User: What surface does this minibinder cover on its target, ribosomal RNA large subunit methyltransferase H from Cyanobacteriota?

Target: MLNISHYKIIAIGKIKKKWIQEGIEMYLKRLPGLEVKEIKDSTQLKEEHTIKEIISKNEFLVTLNENGQSFTSKQLATKLLNSHNQNITFVIGGASGLSSSLNNLASWQLSLSPLTFPHEIARLLLIEQLYRAKAITQGGPYHKE

Starting binder: MSSLERFVDLLTDKYIPIFQSEDENGTWTAIFRQRDTGKLYRLTIDDEKDELRVREISEEELQ

Co-folded model of the target and the binder:
């Protein structure tokens, strides 16, 4: 079983599209304990400094990067289930993306799709994928195959 | 099925993304091929109208 309350999402930028905000809220209601921290858009350097102030030594850092490693939903669920780290922090860049310095600190760089998404879509998709991983590990009906 | 449900479904491994673009107006488009049927779908995210649309398209529309 996934320990969702030990997960955190750090996301840069605001959600402006109403349909995206509604989708995020719908999935977050089904992920109790998941923390989402929104950081104001700025320069990559300022964003990096703010993120480094938030993360701790005990976190398993995962940056979202379109060039990162991709997984099927079942593979992602398995990787999360097999994690030896109890605390996982996902970081989603804003319009400018994440710095290479921050990506190099990551334990793992995750790609959600071969497509390049606007940051608002990336946040919705990550949250949906975490819910899907929860459903897969619990045997719920959400993931159909 | 809601547009959000269609969007999420298109991003599963049942579909192959084959094209994406963003125009000068901020409209984002992607095209997917369904693995099982070969059917094509266009996903459009329209910034001006704040909406998401999914439509089946034909091979001729790929050109």
């Amino acid at each position: 079983m996934l320990n969702i309350s030990h997960y955190k999402i750090i996301a840069i930028g605001k959600i402006k599209k109403k349909w995206i905000q509604e989708g995020i809220e719908m999935y977050l209601k089904r992920l109790p304990g998941l923390e989402v921290k929104e950081i104001k858009d700025s320069t990559q350097l300022k964003e990096e400094h703010t993120i480094k102030e938030i993360i701790s030594k005990n976190e398993f850092l995962v940056t979202l990067n379109e060039n990162g490693q991709s997984f099927t939903s079942k593979q992602l669920a398995t990787k999360l289930l097999n994690s030896h780290n109890q605390n996982i922090t996902f970081v989603i860049g804003g319009a400018s993306g994440l710095s290479s310095s921050l990506n190099n600190l990551a334990s793992w760089q995750l790609s959600l799709s071969p497509l390049t998404f606007p940051h608002e879509i990336a946040r919705l998709l990550l949250i949906e994928q975490l819910y899907r991983a929860k459903a897969i590990t619990q045997g719920g009906p959400y993931h159909k195959e | 099925m809601s547009s959000l449900e269609r969007f999420v479904d298109l991003l599963t491994d049942k579909y192959i993304p084959i094209f994406q673009s963003e125009d000068e107006n901020g409209t984002w488009t992607a095209i997917f091929r369904q693995r099982d049927t070969g059917k094509l779908y266009r996903l459009t995210i329209d910034d001006e109208k704040d909406e998401l649309r999914v439509r089946e398209i034909s091979e001729e529309e790929l050109q």

Expert: Its first helix and four strands cover a hydrophobic patch formed by target Trp19, Leu115, Phe117, Ile121, Leu124 and Leu125, bordered by charged residues. The structures and outcomes here are a model's predictions, plausible but unmeasured. Each design builds on, and is compared with, the best so far: the incumbent.

User: Consider L52V, where the fourth-strand leucine rests against target Trp19. Does it raise, lower, or preserve predicted binding?

Expert: It raises it, giving a new incumbent. Valine keeps that contact, and binder Leu4 gains target Met26. The shorter side chain may let the binder settle better.

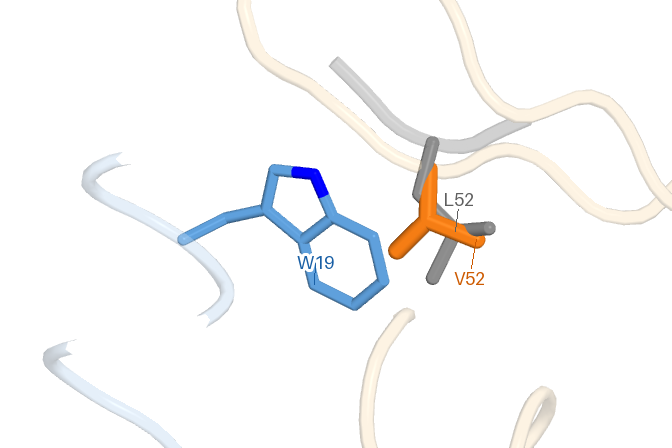
L52V beside target Trp19, with the old side chain gray, the new one orange and target residues blue. The close-ups each come from a single predicted structure, whose polar contacts are dashed; only those that persist from model to model count as bonds in the text.

User: Binder Trp28, in the second strand, contacts target Leu115 and Phe117 and hydrogen-bonds to the Thr116 backbone. How does binding shift, if at all, with W28F?

Expert: It is predicted to shift upward, so W28F stays. Phenylalanine retains only Phe117, but binder Phe7 also reaches that ring, and binder Lys14 bonds to target Lys144's backbone. These gains may outweigh the losses.

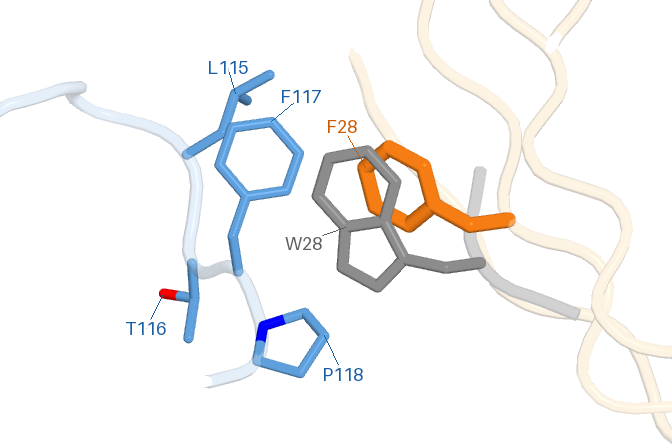
W28F with target Leu115, Thr116 and Phe117.

User: In the binder's helix, Leu4 meets target Trp19, Gly23 and Leu124, and Asp9 grazes target Arg132. Its third-strand Ile45 meets target Ile121. Is L4R/D9N/I45L tolerated without loss of affinity?

Expert: No, predicted affinity falls sharply, and the incumbent stands. The binder cannot be placed reliably. Arginine in a hydrophobic contact is a plausible cause, though not an isolated one.

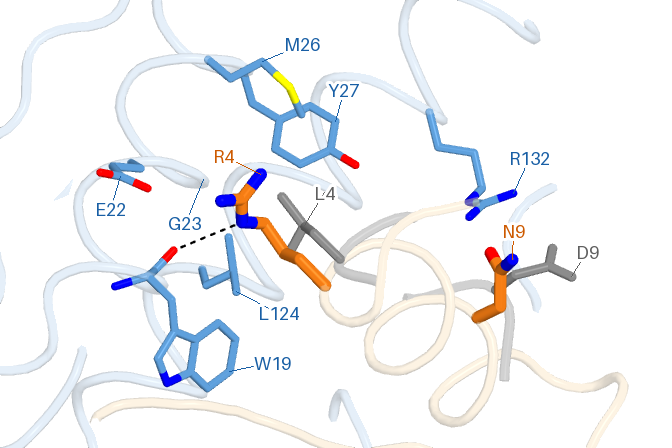
L4R and D9N with target Trp19, Gly23, Leu124 and Arg132.

User: I'm thinking about D50F/E51A/V52I in the fourth strand. Binder Asp50 lies against target Lys17 and Lys18 and bonds to the backbone of Lys18 and Trp19. Binder Glu51 brushes that tryptophan, and Val52 rests on it. Worth it?

Expert: Probably not; binding is predicted to fall steeply. No dependable arrangement emerges, perhaps because phenylalanine cannot make aspartate's side-chain hydrogen bonds.

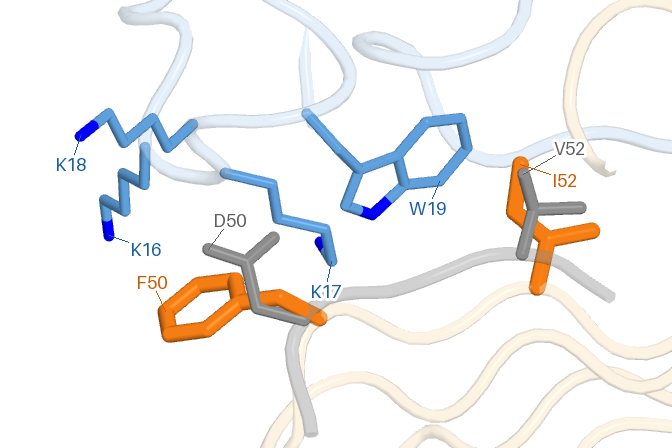
D50F and V52I with target Lys17, Lys18 and Trp19.

User: On the binder's helix, Glu5 skims target Tyr27, and Leu11 contacts target Phe117 and Leu125. Binder Glu51 skims target Trp19. Could you tell me whether E5D/L11V/E51P improves affinity?

Expert: No, modelled affinity drops. Aspartate and valine keep the old partners and proline leans on the tryptophan, but binder Leu4 and Phe7 lose it. The helix may sit less snugly.

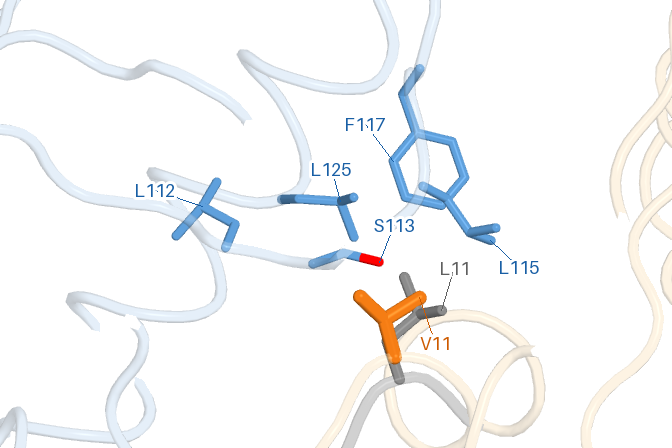
L11V with target Phe117 and Leu125.

User: The binder's helical Val8 touches target Glu128. After V8F, does it bind more or less avidly?

Expert: Apparently neither; predicted binding looks unchanged, and the incumbent stays. The ring adds target Tyr27, Leu124 and Leu125, while binder Leu4, Phe7 and Leu11 lose contacts. It seems to compete with its neighbours.

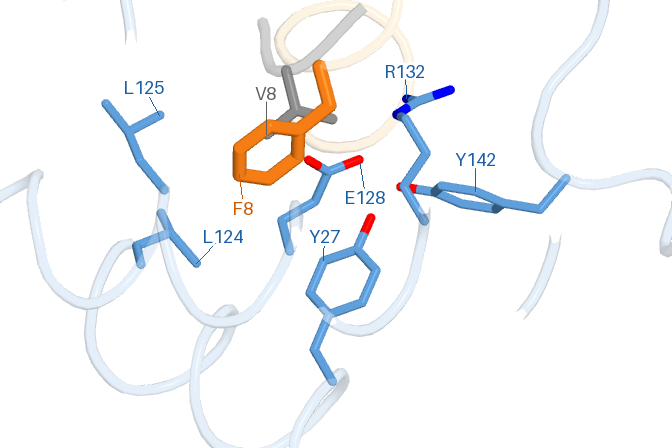
V8F with target Tyr27, Leu124, Leu125 and Glu128.

User: Consider L4A/Q20E/E51K. Binder Leu4 covers target Trp19, Gly23 and Leu124, first-strand Gln20 meets target Leu115, and binder Glu51 grazes the tryptophan. Does this raise, lower, or preserve binding?

Expert: It lowers predicted binding greatly. Alanine keeps only Leu124, the other two keep their partners, and binder Lys14 and Asp50 lose hydrogen bonds to the target backbone. Reduced helix bulk may matter, as may the altered charges.

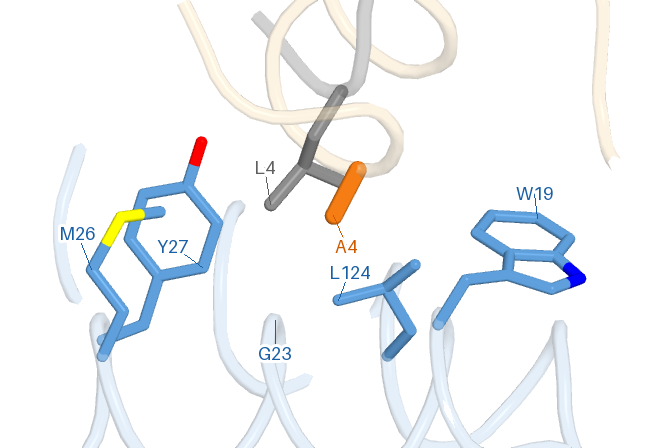
L4A with target Trp19, Gly23 and Leu124.

User: Asp13, in a binder loop, sits against target Thr72. How does binding shift, if at all, with D13H?

Expert: It doesn't shift appreciably in the prediction, so the incumbent remains. Histidine keeps Thr72, suggesting that this contact needs no negative charge.

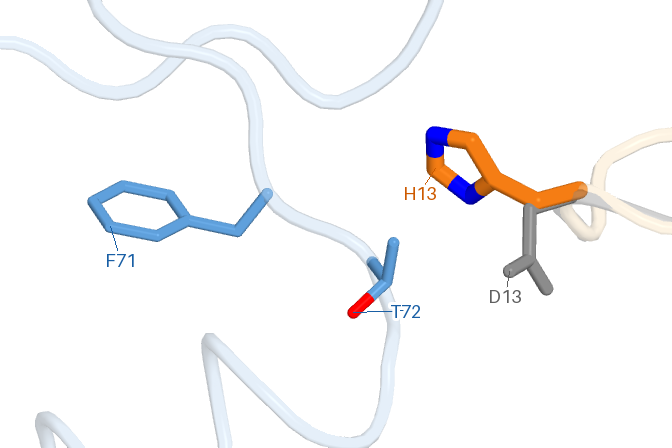
D13H with target Phe71 and Thr72.

User: Binder Leu11 touches target Phe117 and Leu125, binder Asp13 touches target Thr72, and Leu62, in the binder's tail, has no steady partner. Is L11M/D13E/L62A tolerated without loss of affinity?

Expert: Yes, and computed affinity even improves, making this the incumbent. The old partners remain, glutamate bonds to target Ser73's backbone despite nearby Glu145, and binder Phe7 regains target Leu124. Glutamate's reach and methionine's flexibility may both help, but their effects cannot be separated.

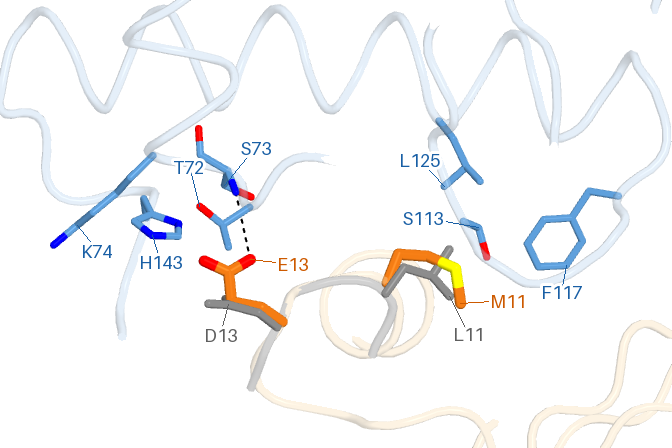
L11M and D13E with target Thr72, Ser73, Phe117 and Leu125.

User: I'm thinking about S3N/L4I/D9E in the helix. Binder Ser3 and Asp9 have no steady contacts now, while Leu4 meets target Trp19, Gly23 and Leu124. Worth it?

Expert: Probably, yes. A gain in binding is predicted, and this design becomes the incumbent. Isoleucine trades target Leu124 for Glu22 and Met26, glutamate forms a salt bridge with target Arg132, and asparagine stays free. Either the repacking or the longer acid's reach could explain it.

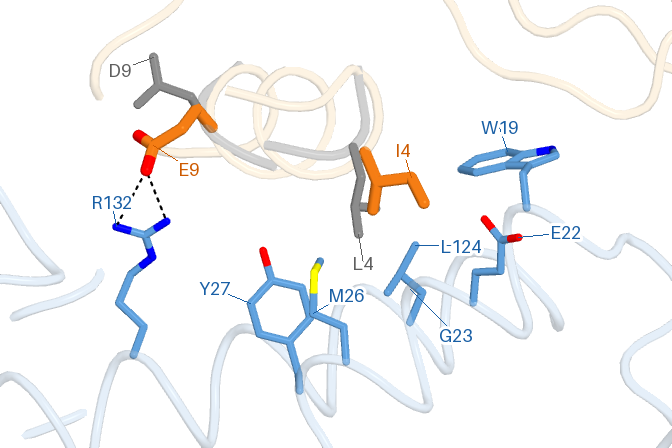
L4I and D9E with target Trp19, Glu22, Met26 and Arg132.

User: Binder Glu9 makes that bridge, and its loop neighbour Thr12 brushes target Ser73, Gln129 and Arg132. Binder Phe28 now contacts target Leu115 and Phe117. Could you tell me whether E9P/T12V/F28L improves affinity?

Expert: No, expected affinity drops heavily, with no trustworthy placement of the binder. Proline removes the acid and may distort the helix, though the other substitutions could contribute.

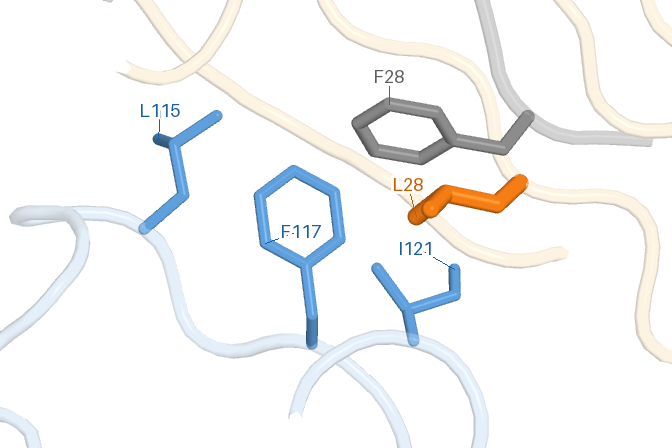
F28L with target Leu115, Phe117 and Ile121.

User: Binder Glu51 only grazes target Trp19. After E51Q, is binding more or less avid?

Expert: Apparently neither, by the prediction, so the incumbent holds. Glutamine makes the same glancing contact, suggesting that this negative charge matters little.

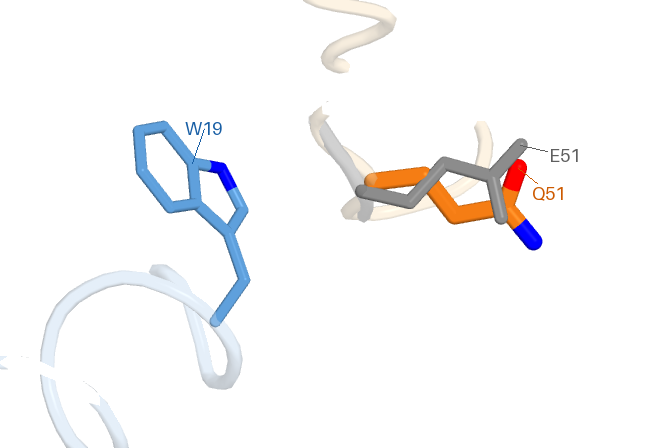
E51Q beside target Trp19.

User: Consider D50H, replacing the aspartate that meets target Lys17 and bonds to the backbone of Lys18 and Trp19. Does it raise, lower, or preserve binding?

Expert: It lowers predicted binding. Histidine merely brushes Trp19, losing the hydrogen bonds and lysine contacts. A small carboxylate probably suits these backbone amides and the nearby positive charges.

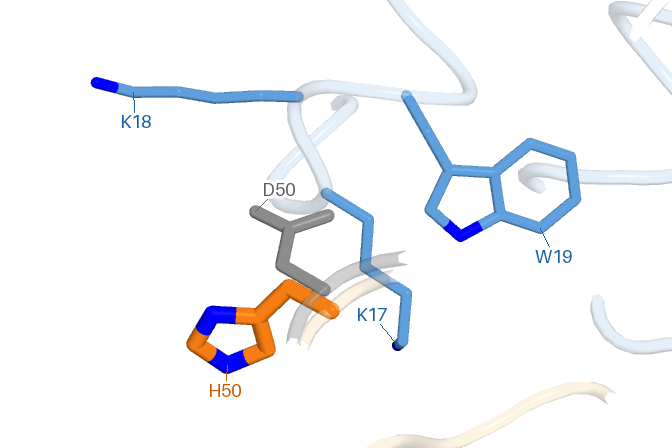
D50H with target Lys17, Lys18 and Trp19.

User: Binder Val8 meets target Tyr27 and Glu128, binder Met11 meets target Phe117 and Leu125, and binder Val52 meets target Trp19. How does binding shift, if at all, with V8F/M11A/V52L?

Expert: It shifts far downward in the model. Phenylalanine adds target Leu124 and leucine keeps Trp19, but alanine loses Phe117, and binder Ile4 and Phe7 shed contacts. A cavity left by methionine may compound the reversal of L52V.

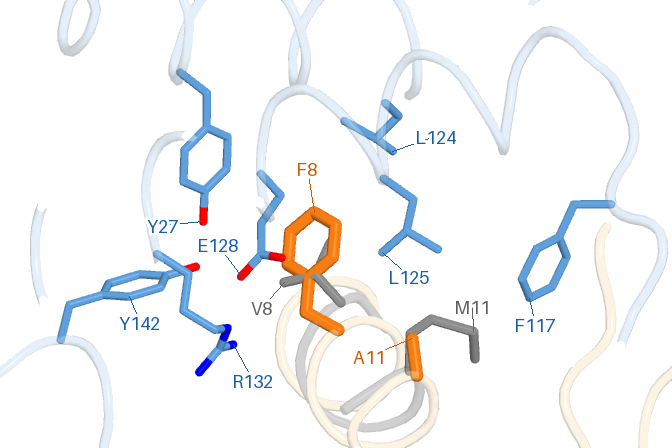
V8F and M11A with target Tyr27, Phe117, Leu124 and Leu125.

User: Binder Glu5 skims target Met26 and Tyr27, binder Gln20 skims target Leu115, and binder Asp50 holds the target's Lys17 to Trp19 stretch. Is E5L/Q20L/D50P tolerated without loss of affinity?

Expert: No, much predicted affinity is lost. Binder Leu5 still only skims, and Leu20 engages target Leu115 and Phe117, but proline has no lasting contact. The binder moves and loses its bridge to target Arg132, plausibly because the aspartate anchor is gone.

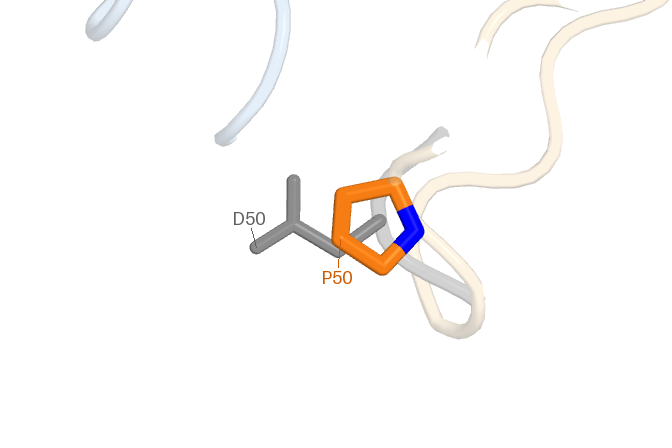
D50P, with the old binder laid onto the new pose and no target residue close enough to draw.

User: I'm thinking about I45L/D50N/E51V. Binder Ile45 now rests on target Trp19, which binder Glu51 grazes, and Asp50 makes its usual backbone bonds. Worth it?

Expert: Probably not; binding is predicted to fall a long way. Leucine adds target Phe117 and valine still grazes Trp19, but asparagine keeps only target Lys17, without the hydrogen bonds. Aspartate's charge may therefore matter as well as its shape, although this design doesn't isolate it.

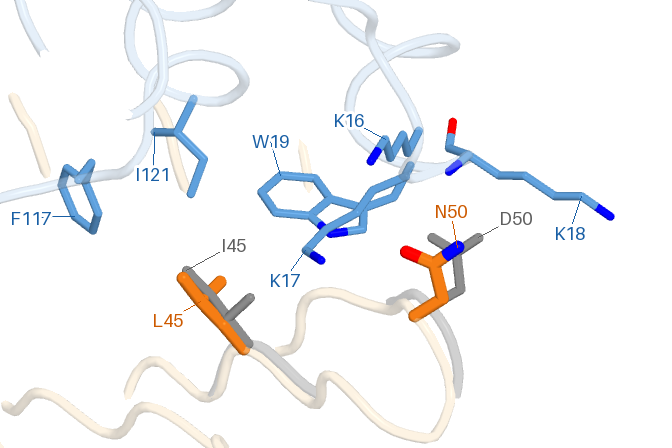
D50N and I45L with target Lys17, Lys18, Trp19 and Phe117.

User: Which design is best overall, and what does this target want?

Expert: The incumbent carrying S3N/L4I/D9E/L11M/D13E/W28F/L52V/L62A is predicted to bind far better than the start, with a confidently modelled interface.

Final binder: MSNIERFVELMTEKYIPIFQSEDENGTFTAIFRQRDTGKLYRLTIDDEKDEVRVREISEEEAQ

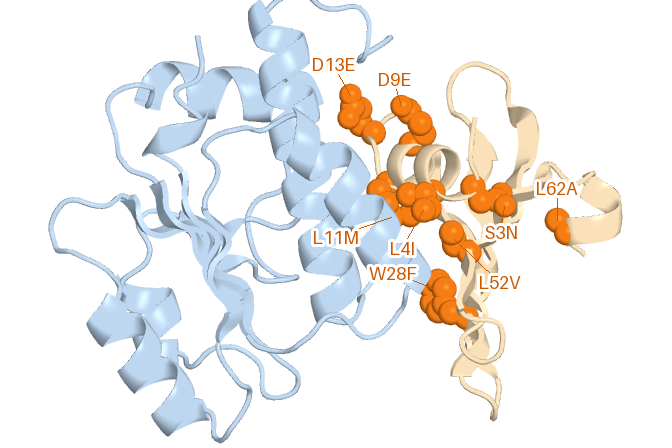
The final complex, with the target pale blue, the binder pale orange and side chains that differ from the start as orange spheres.

The predictions favor a hydrophobic helix face, with binder Ile4, Phe7, Val8 and Met11 spanning target Trp19, Met26, Tyr27, Phe117 and Leu125. On the binder's strands, they prefer phenylalanine to tryptophan at 28 and valine to leucine at 52, while Pro17 and Phe32 cover target Leu115.

At the rim, they favor keeping binder Asp50 against the backbone of target Lys18 and Trp19, since every design replacing it fares worse. Glutamates at binder positions 9 and 13 reach target Arg132 and Ser73, though their benefit appears only alongside other substitutions.

Less certainly, because these changes come in groups, the predictions argue against alanine or arginine at binder position 4, alanine at 11, and proline in the helix. Extra bulk at 8 brings no predicted gain.